# Nanobody variants against a cold-shock protein

The target is a cold-shock protein from Rhodobacterales.

Target sequence: MANGTVKWFNPGKGFGFIQPENGRKDVFLHISALERAGLSQIDDGQKVTFEIETGRDGRESAKDLELA

Starting nanobody: EVQLVESGGGVVQPGGSLRLSCAASGFTVSTLFLYWYRQAAGIERELIASISTDGYTLYVDSVKGRFTISRDNSENTMYLQMNSLRAEDTGLYYCTAIRIIEKDNSWEMKEYWGQGTLVTVSS

This is the structural model for those sequences.
């Protein structure tokens, strides 16, 4: 489980980024993660908890998103 | 330098079908976030469909069930299959791509647009 703050999210583009609390590299946030959490949007600066999953291309993406 | 070229637009009667193509060069379509926008006269461009790098698709409600976005990696091309066309679907259709570039502790985005292909639905 990781903690972070939504850096920005663009619902038109379907993605954004989370800035992790510990100063790690920004984590990719796809709209599918919001859908699974029952959200259609999320504001810049929203505090969240999440798990990190790494794809085959090395991109760290958020999953199991919850508002903190 | 990603280049995007749309084709497949034309004049069609209501209820008809068209398939738009967006040929990409510079990068493979599987590494890009891909989108279709349309613009009717006097209106701002609107996003209508998208496909992510891992194949997740989204549609706006007005096209859901009628339009299908897809890509073919062997042809390096994105498609928009448009069925059950209506007069309100008339407009200039753009394909776009976003390439996400890793930097040290952040991400950079580059956005690319095609020139557009005209779709006219009229009786």
């Amino acid at each position: 489980m990781a903690n972070g703050t939504v850096k920005w999210f663009n619902p038109g583009k379907g993605f954004g980024f989370i800035q992790p609390e510990n100063g790690r590299k920004d984590v990719f946030l796809h709209i599918s993660a919001l859908e699974r959490a029952g959200l259609s949007q999320i504001d810049d600066g929203q505090k969240v908890t999440f798990e990190i999953e790494t794809g085959r291309d090395g991109r760290e993406s958020a999953k199991d998103l919850e508002l903190a | 330098e990603v280049q995007l070229v749309e084709s497949g637009g034309g004049v069609v009667q209501p209820g008809g079908s068209l398939r738009l193509s967006c040929a990409a060069s510079g990068f493979t379509v599987s590494t890009l976030f891909l989108y279709w926008y349309r613009q009717a006269a006097g209106i701002e461009r609107e996003l209508i469909a998208s496909i992510s790098t891992d194949g997740y698709t989204l549609y706006v409600d007005s096209v859901k069930g009628r339009f299908t976005i897809s890509r073919d990696n062997s042809e390096n091309t994105m498609y928009l299959q448009m069925n059950s066309l209506r007069a309100e679907d008339t407009g200039l259709y753009y394909c776009t791509a976003i390439r996400i570039i890793e930097k040290d502790n952040s991400w950079e985005m580059k956005e690319y647009w095609g020139q557009g292909t005209l779709v006219t639905v009229s009786s």

All structures and binding effects here are computed rather than measured, and they may be mistaken.

## CDR1 and CDR2

Would Y35W hurt how this binder sticks to the target? Yes, it is predicted to hurt. In CDR1, the binder's Tyr35 lies against target Lys13 and hydrogen-bonds to its backbone. The tryptophan variant cannot be placed reliably, perhaps because the larger ring crowds the site and lacks tyrosine's hydroxyl. The start remains the best design so far, and only a predicted gain replaces it.

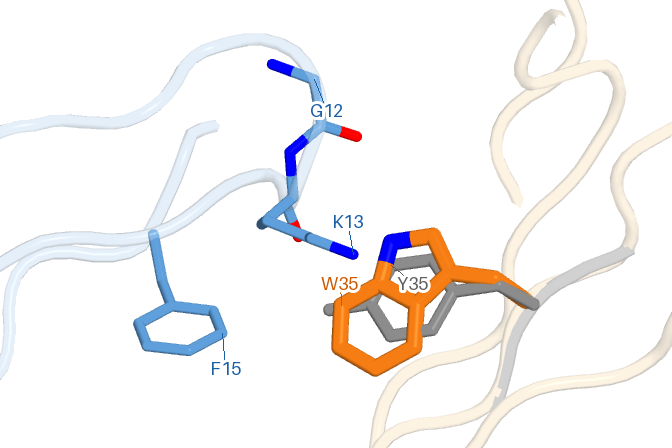
Y35W is overlaid on the earlier pose, with the old side chain gray, the new one orange, and target Gly12, Lys13 and Phe15 blue. The close-ups each come from a single predicted structure, whose polar contacts are dashed; only those that persist from model to model count as bonds in the text.

Which binds more tightly, the variant with F33K and K103E or the best design so far? The best design so far is expected to. The binder's Phe33, in CDR1, rests on target Phe15 and Phe28, while Lys103 in CDR3 only grazes target Lys25. The variant has no dependable pose. Putting a charge against aromatic rings is a plausible cost, but the two edits are not separated.

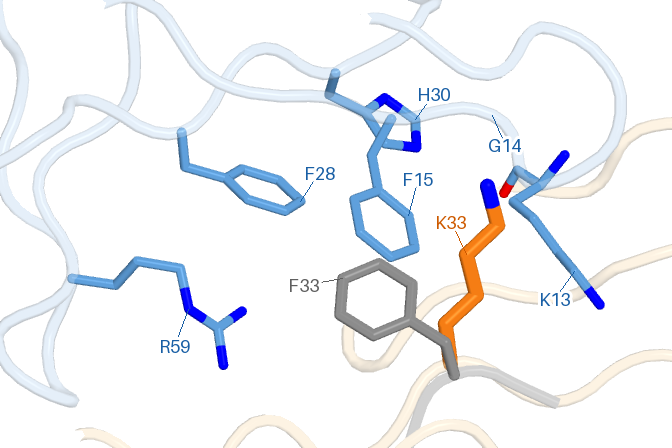
F33K is overlaid on the earlier pose near target Phe15, Phe28 and His30.

What does Y56F do to affinity? It is predicted to leave it about unchanged. This CDR2 ring loses its hydrogen bond to target Glu35, keeps His30 and Ser32, and adds Ile31. New hydrogen bonds from binder Thr53 to target Asp57 and from the binder's Asp54 backbone to target Arg56 may compensate, although Asp54 also nears the like charge of Asp57.

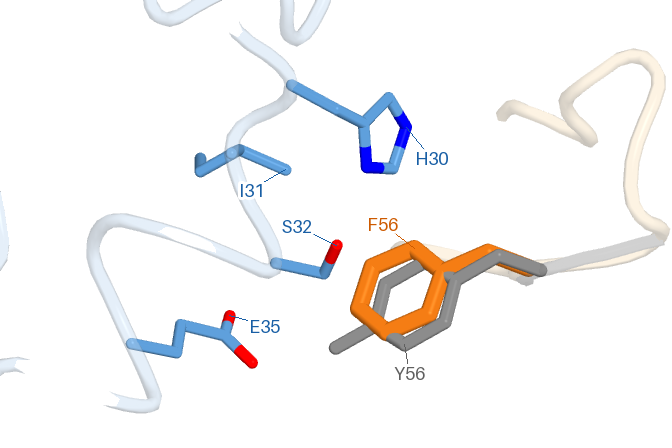
Y56F is shown with target His30, Ile31, Ser32 and Glu35.

## The target's aromatic face and its rim

Is the effect of M109P on affinity positive, negative or null? Null, by prediction. Proline at this CDR3 position touches target Trp8 and Phe15 as methionine does, which suggests that a compact nonpolar ring can do the same job.

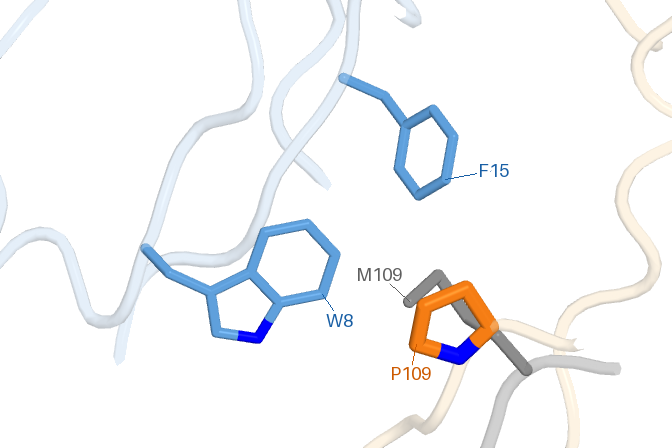
M109P is shown with target Trp8 and Phe15.

Would F33Y weaken the binder's hold? Yes, it is expected to. The edit adds only a hydroxyl to the ring that meets target Phe15 and Phe28, yet no trustworthy pose emerges. Burying that polar group on a nonpolar surface may be costly.

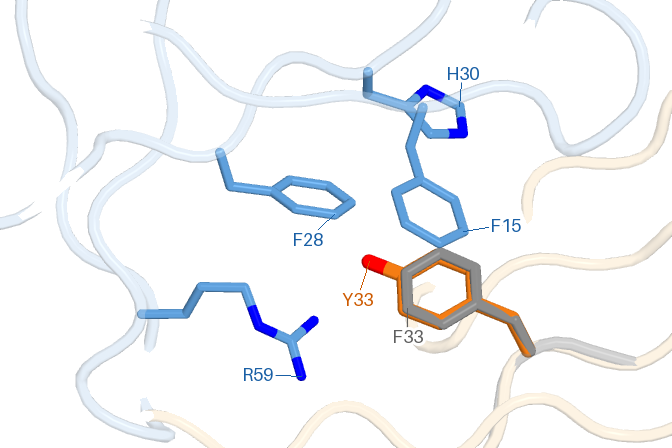
F33Y is overlaid on the earlier pose near target Phe15, Phe28, His30 and Arg59.

Between the W107S variant and the best design so far, which binds more tightly? The prediction favors the best design so far. The binder's Trp107, in CDR3, spans target Phe17, Lys25 and Asp26. With serine the binding arrangement is uncertain, possibly because a broad contact surface goes and nothing makes up for it.

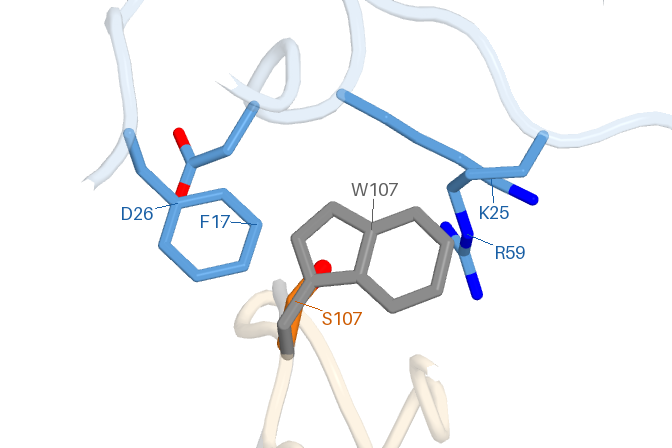
W107S is shown with target Phe17, Lys25, Asp26 and Arg59.

How does I100V affect affinity? Modelled affinity stays about level. Isoleucine at this CDR3 position reaches target Phe15 and Phe28, whereas the shorter valine keeps only Phe15. Isoleucine's contact with Phe28 apparently adds little.

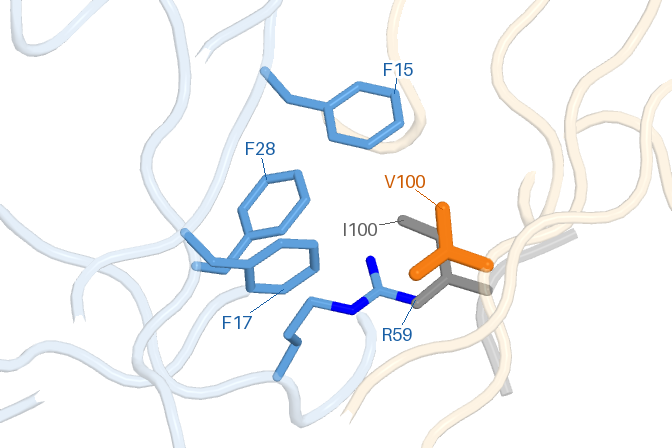
I100V is shown with target Phe15, Phe17, Phe28 and Arg59.

Is the joint effect of T53W and E102Q positive, negative or null? It is computed to be roughly null. In CDR2, binder position 53 trades a glancing contact with target Arg59 for packing against Gly55. In CDR3, Gln102 still lies against target Lys25 but loses glutamate's salt bridge. Binder Ser52 also gains a hydrogen bond to target His30, so gains and losses may cancel.

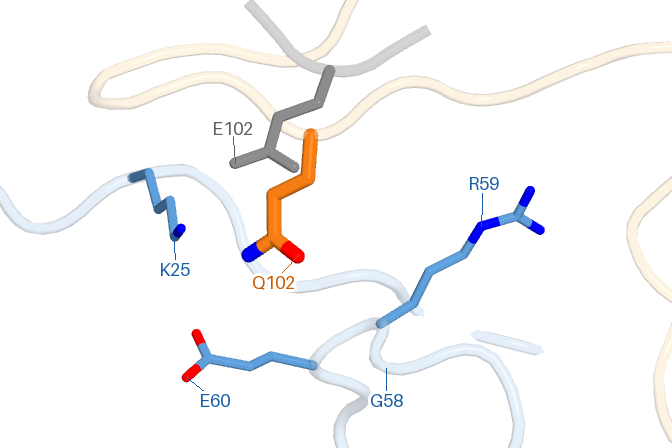
E102Q is shown with target Lys25, Gly58, Arg59 and Glu60.

Would F33G hurt binding? Yes, a loss is predicted. Glycine has no side chain to cover target Phe15 and Phe28, and it may also loosen CDR1. Both reasons are inferences, since the variant has no reliable placement.

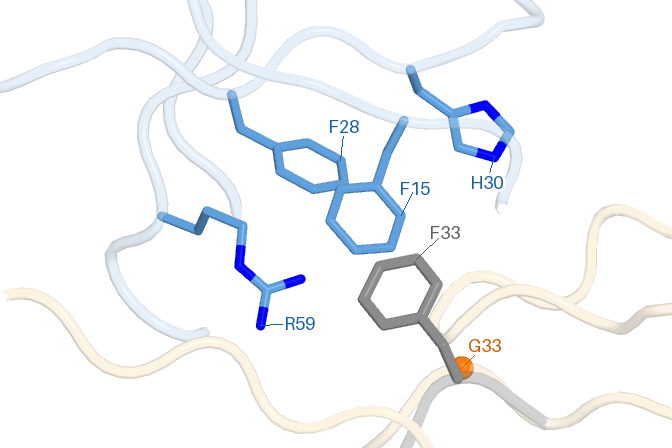
F33G is overlaid on the earlier pose near target Phe15 and Phe28.

Which holds the target more tightly, the F33S variant or the best design so far? The best design so far does, as modelled. This complex is also uncertain. Serine is probably too small and polar to replace the ring against target Phe15 and Phe28.

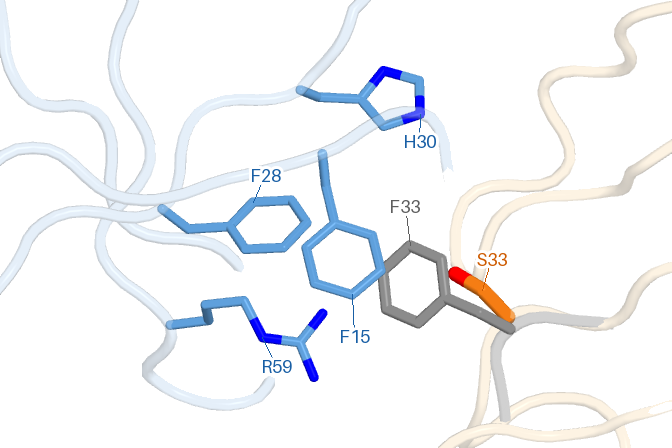
F33S is overlaid on the earlier pose near target Phe15 and Phe28.

What does F33I do to affinity? It is expected to make little difference. Isoleucine preserves the contacts with target Phe15 and Phe28, though binder Met109 loses touch with target Trp8. Position 33 therefore seems to need nonpolar bulk, which need not be aromatic.

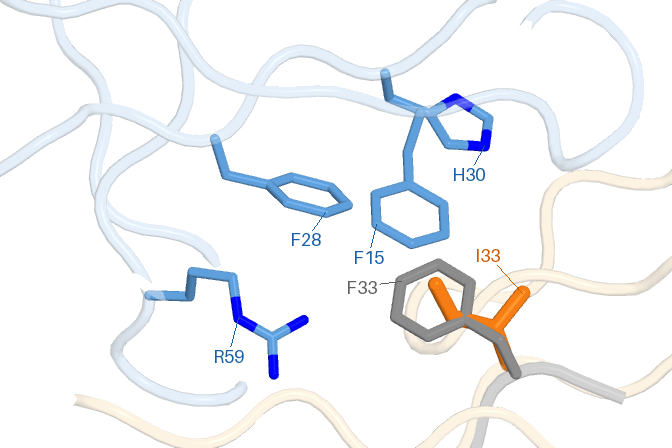
F33I is shown with target Phe15, Phe28, His30 and Arg59.

Is the effect of W107N with M109V positive, negative or null? About null, in the prediction. Binder Asn107 keeps target Phe17 and Asp26 but loses Lys25, while binder Val109 leaves target Trp8 and covers Phe15, Phe17 and Phe28.

The pose shifts too. Binder Phe33 reaches target His30, and binder Tyr35 moves its hydrogen bond from the backbone of target Lys13 to that of Gly14. The binder's Ile98 and Ile100 lose target Lys13 and Phe15, respectively. This repacking may offset the missing tryptophan, and the start is still the best design so far.

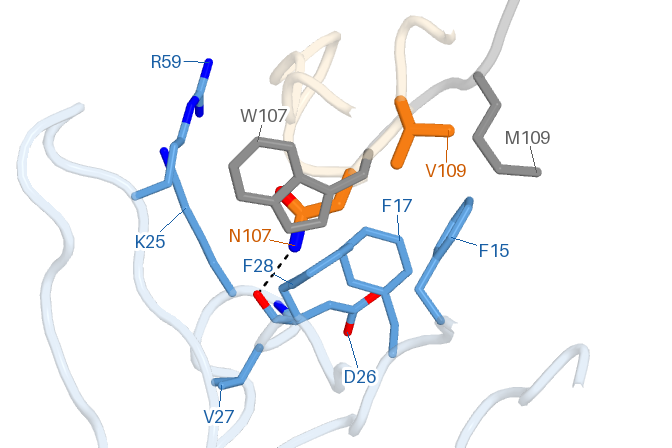
W107N and M109V are shown with target Phe15, Phe17, Lys25, Asp26 and Phe28.

Would I100L hurt how the binder sticks? No, it is actually predicted to help. Leucine keeps target Phe15 and Phe28 and adds Phe17 and Arg59, perhaps because branching farther from the backbone improves its reach across these strands. Binder Asn105 also gains contact with target Lys25 and a backbone-to-backbone hydrogen bond with Asp26, which binder Trp107 no longer touches. I100L is carried forward.

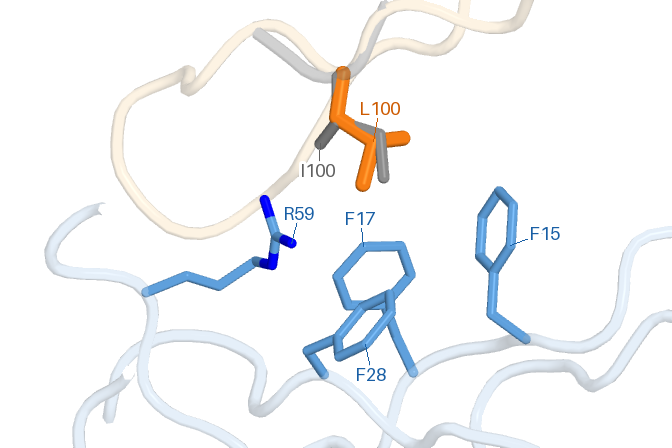
I100L is shown with target Phe15, Phe17, Phe28 and Arg59.

Which binds more tightly, the M109V variant or the best design so far, now carrying Leu100? The best design so far is predicted to. Valine retains target Trp8 but loses Phe15. The tolerated variants with proline, or with valine alongside W107N, both keep Phe15, so that contact may be what matters.

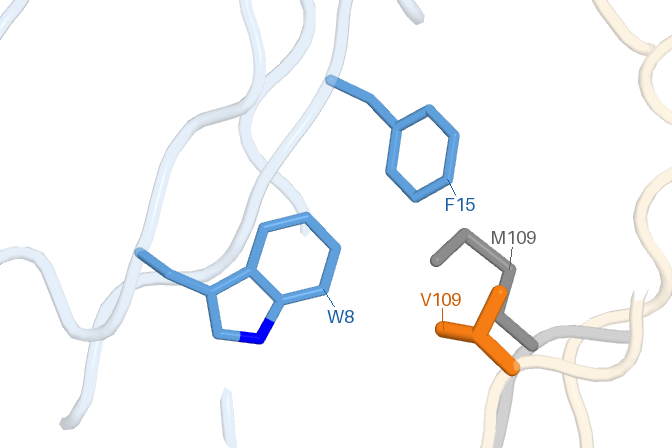
M109V is shown with target Trp8 and Phe15.

## CDR3 near the target's Lys25 loop

What does D104G do to affinity? It raises the predicted affinity, and the edit is kept. Aspartate and glycine alike only brush target Lys25, so direct contacts do not explain the gain. Glycine may let CDR3 turn with less strain.

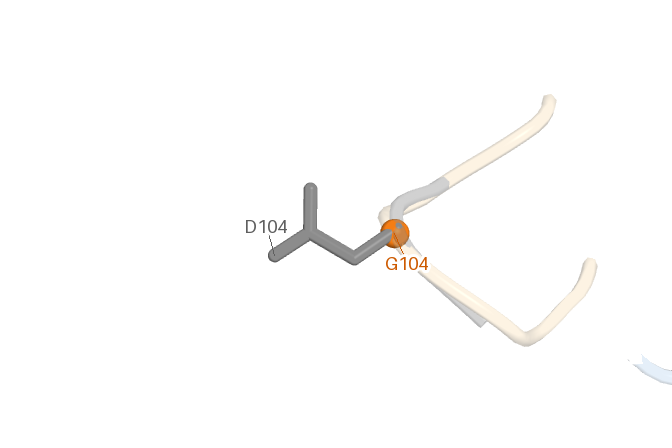
D104G is shown with no target residue close enough to draw.

Is the effect of G104E positive, negative or null? It is computed to be negative, so Gly104 stays. Glutamate likewise only skims target Lys25, but the binder's neighboring Asn105 loses its packing against Lys25 and a hydrogen bond to the backbone of target Gly23. Position 104 may thus act through the shape of the loop.

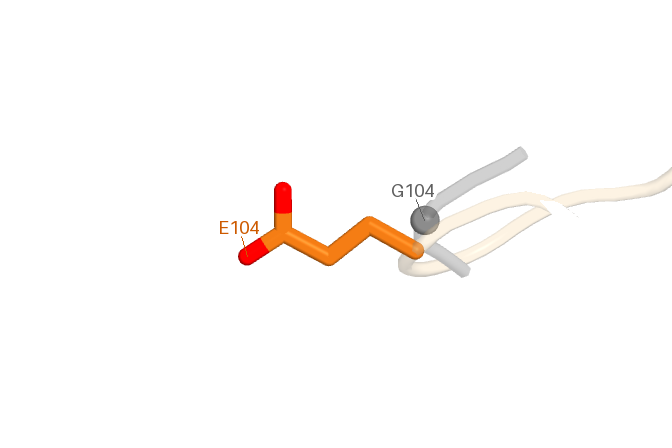
G104E is shown with no target residue close enough to draw.

## The target's strands and adjoining helix

Would L100P together with E111M hurt binding? No, the pair is expected to help, and both are carried forward. Binder Pro100 gives up target Phe15 and Phe17 and sits against Phe28 and Arg59. Also in CDR3, Met111 hardly meets target Lys13, with which glutamate forms a salt bridge.

Elsewhere, the binder's Thr31 backbone gains a hydrogen bond to target Arg59 as binder Thr53 loses one. Binder Phe33 takes over from Tyr56 against target His30, and binder Asp54 hydrogen-bonds to target Ser32. Proline may stiffen CDR3 in a useful shape, but neither edit can be credited alone.

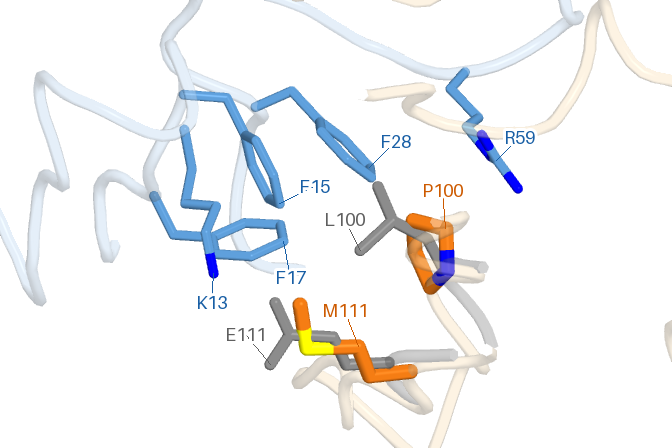
L100P and E111M are shown with target Lys13, Phe15, Phe17, Phe28 and Arg59.

Which binds more tightly now, the Y56F variant or the best design so far? Neither, as they are predicted to be about equivalent. Both rings lie against Ile31, Ser32 and Glu35 on the target's helix, and tyrosine's hydrogen bond to Glu35 again appears dispensable. The binder keeps Tyr56.

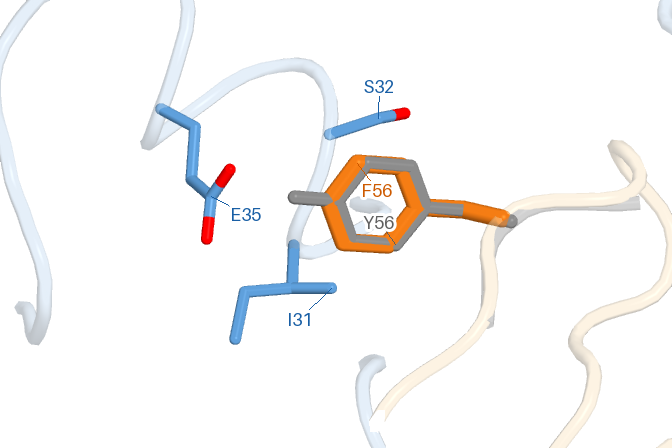
Y56F is shown with target Ile31, Ser32 and Glu35.

## The whole interface

The best design overall differs from the start by I100P, D104G and E111M, and it is predicted to bind far better.

Final sequence: EVQLVESGGGVVQPGGSLRLSCAASGFTVSTLFLYWYRQAAGIERELIASISTDGYTLYVDSVKGRFTISRDNSENTMYLQMNSLRAEDTGLYYCTAIRPIEKGNSWEMKMYWGQGTLVTVSS

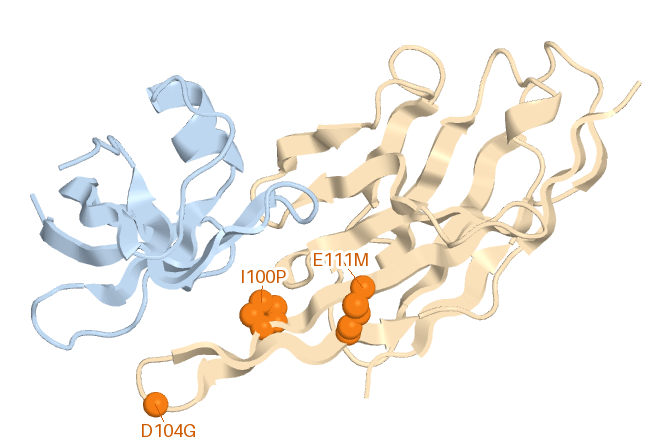
The final complex has the target in pale blue, the binder in pale orange, and the side chains that differ from the start as orange spheres.

The predictions favor a binder that covers the target's Phe15, Phe17 and Phe28 with nonpolar side chains. Binder position 33 does best with phenylalanine or isoleucine. In CDR3, the favored set is Trp107, a residue at 109 that reaches target Phe15, and either Leu100 or, better still, Pro100 paired with Met111.

Around that core, they favor binder Tyr35 against target Lys13, and binder Gly104 beside Asn105, which hydrogen-bonds to the target's loop backbone. Either tyrosine or phenylalanine at binder position 56 suits the target's helix. The salt bridges look less important, although each is removed only alongside another edit.

The predictions argue against small or polar residues at binder position 33, tryptophan at 35, acidic residues at 104, and a lone edit to serine at 107 or valine at 109.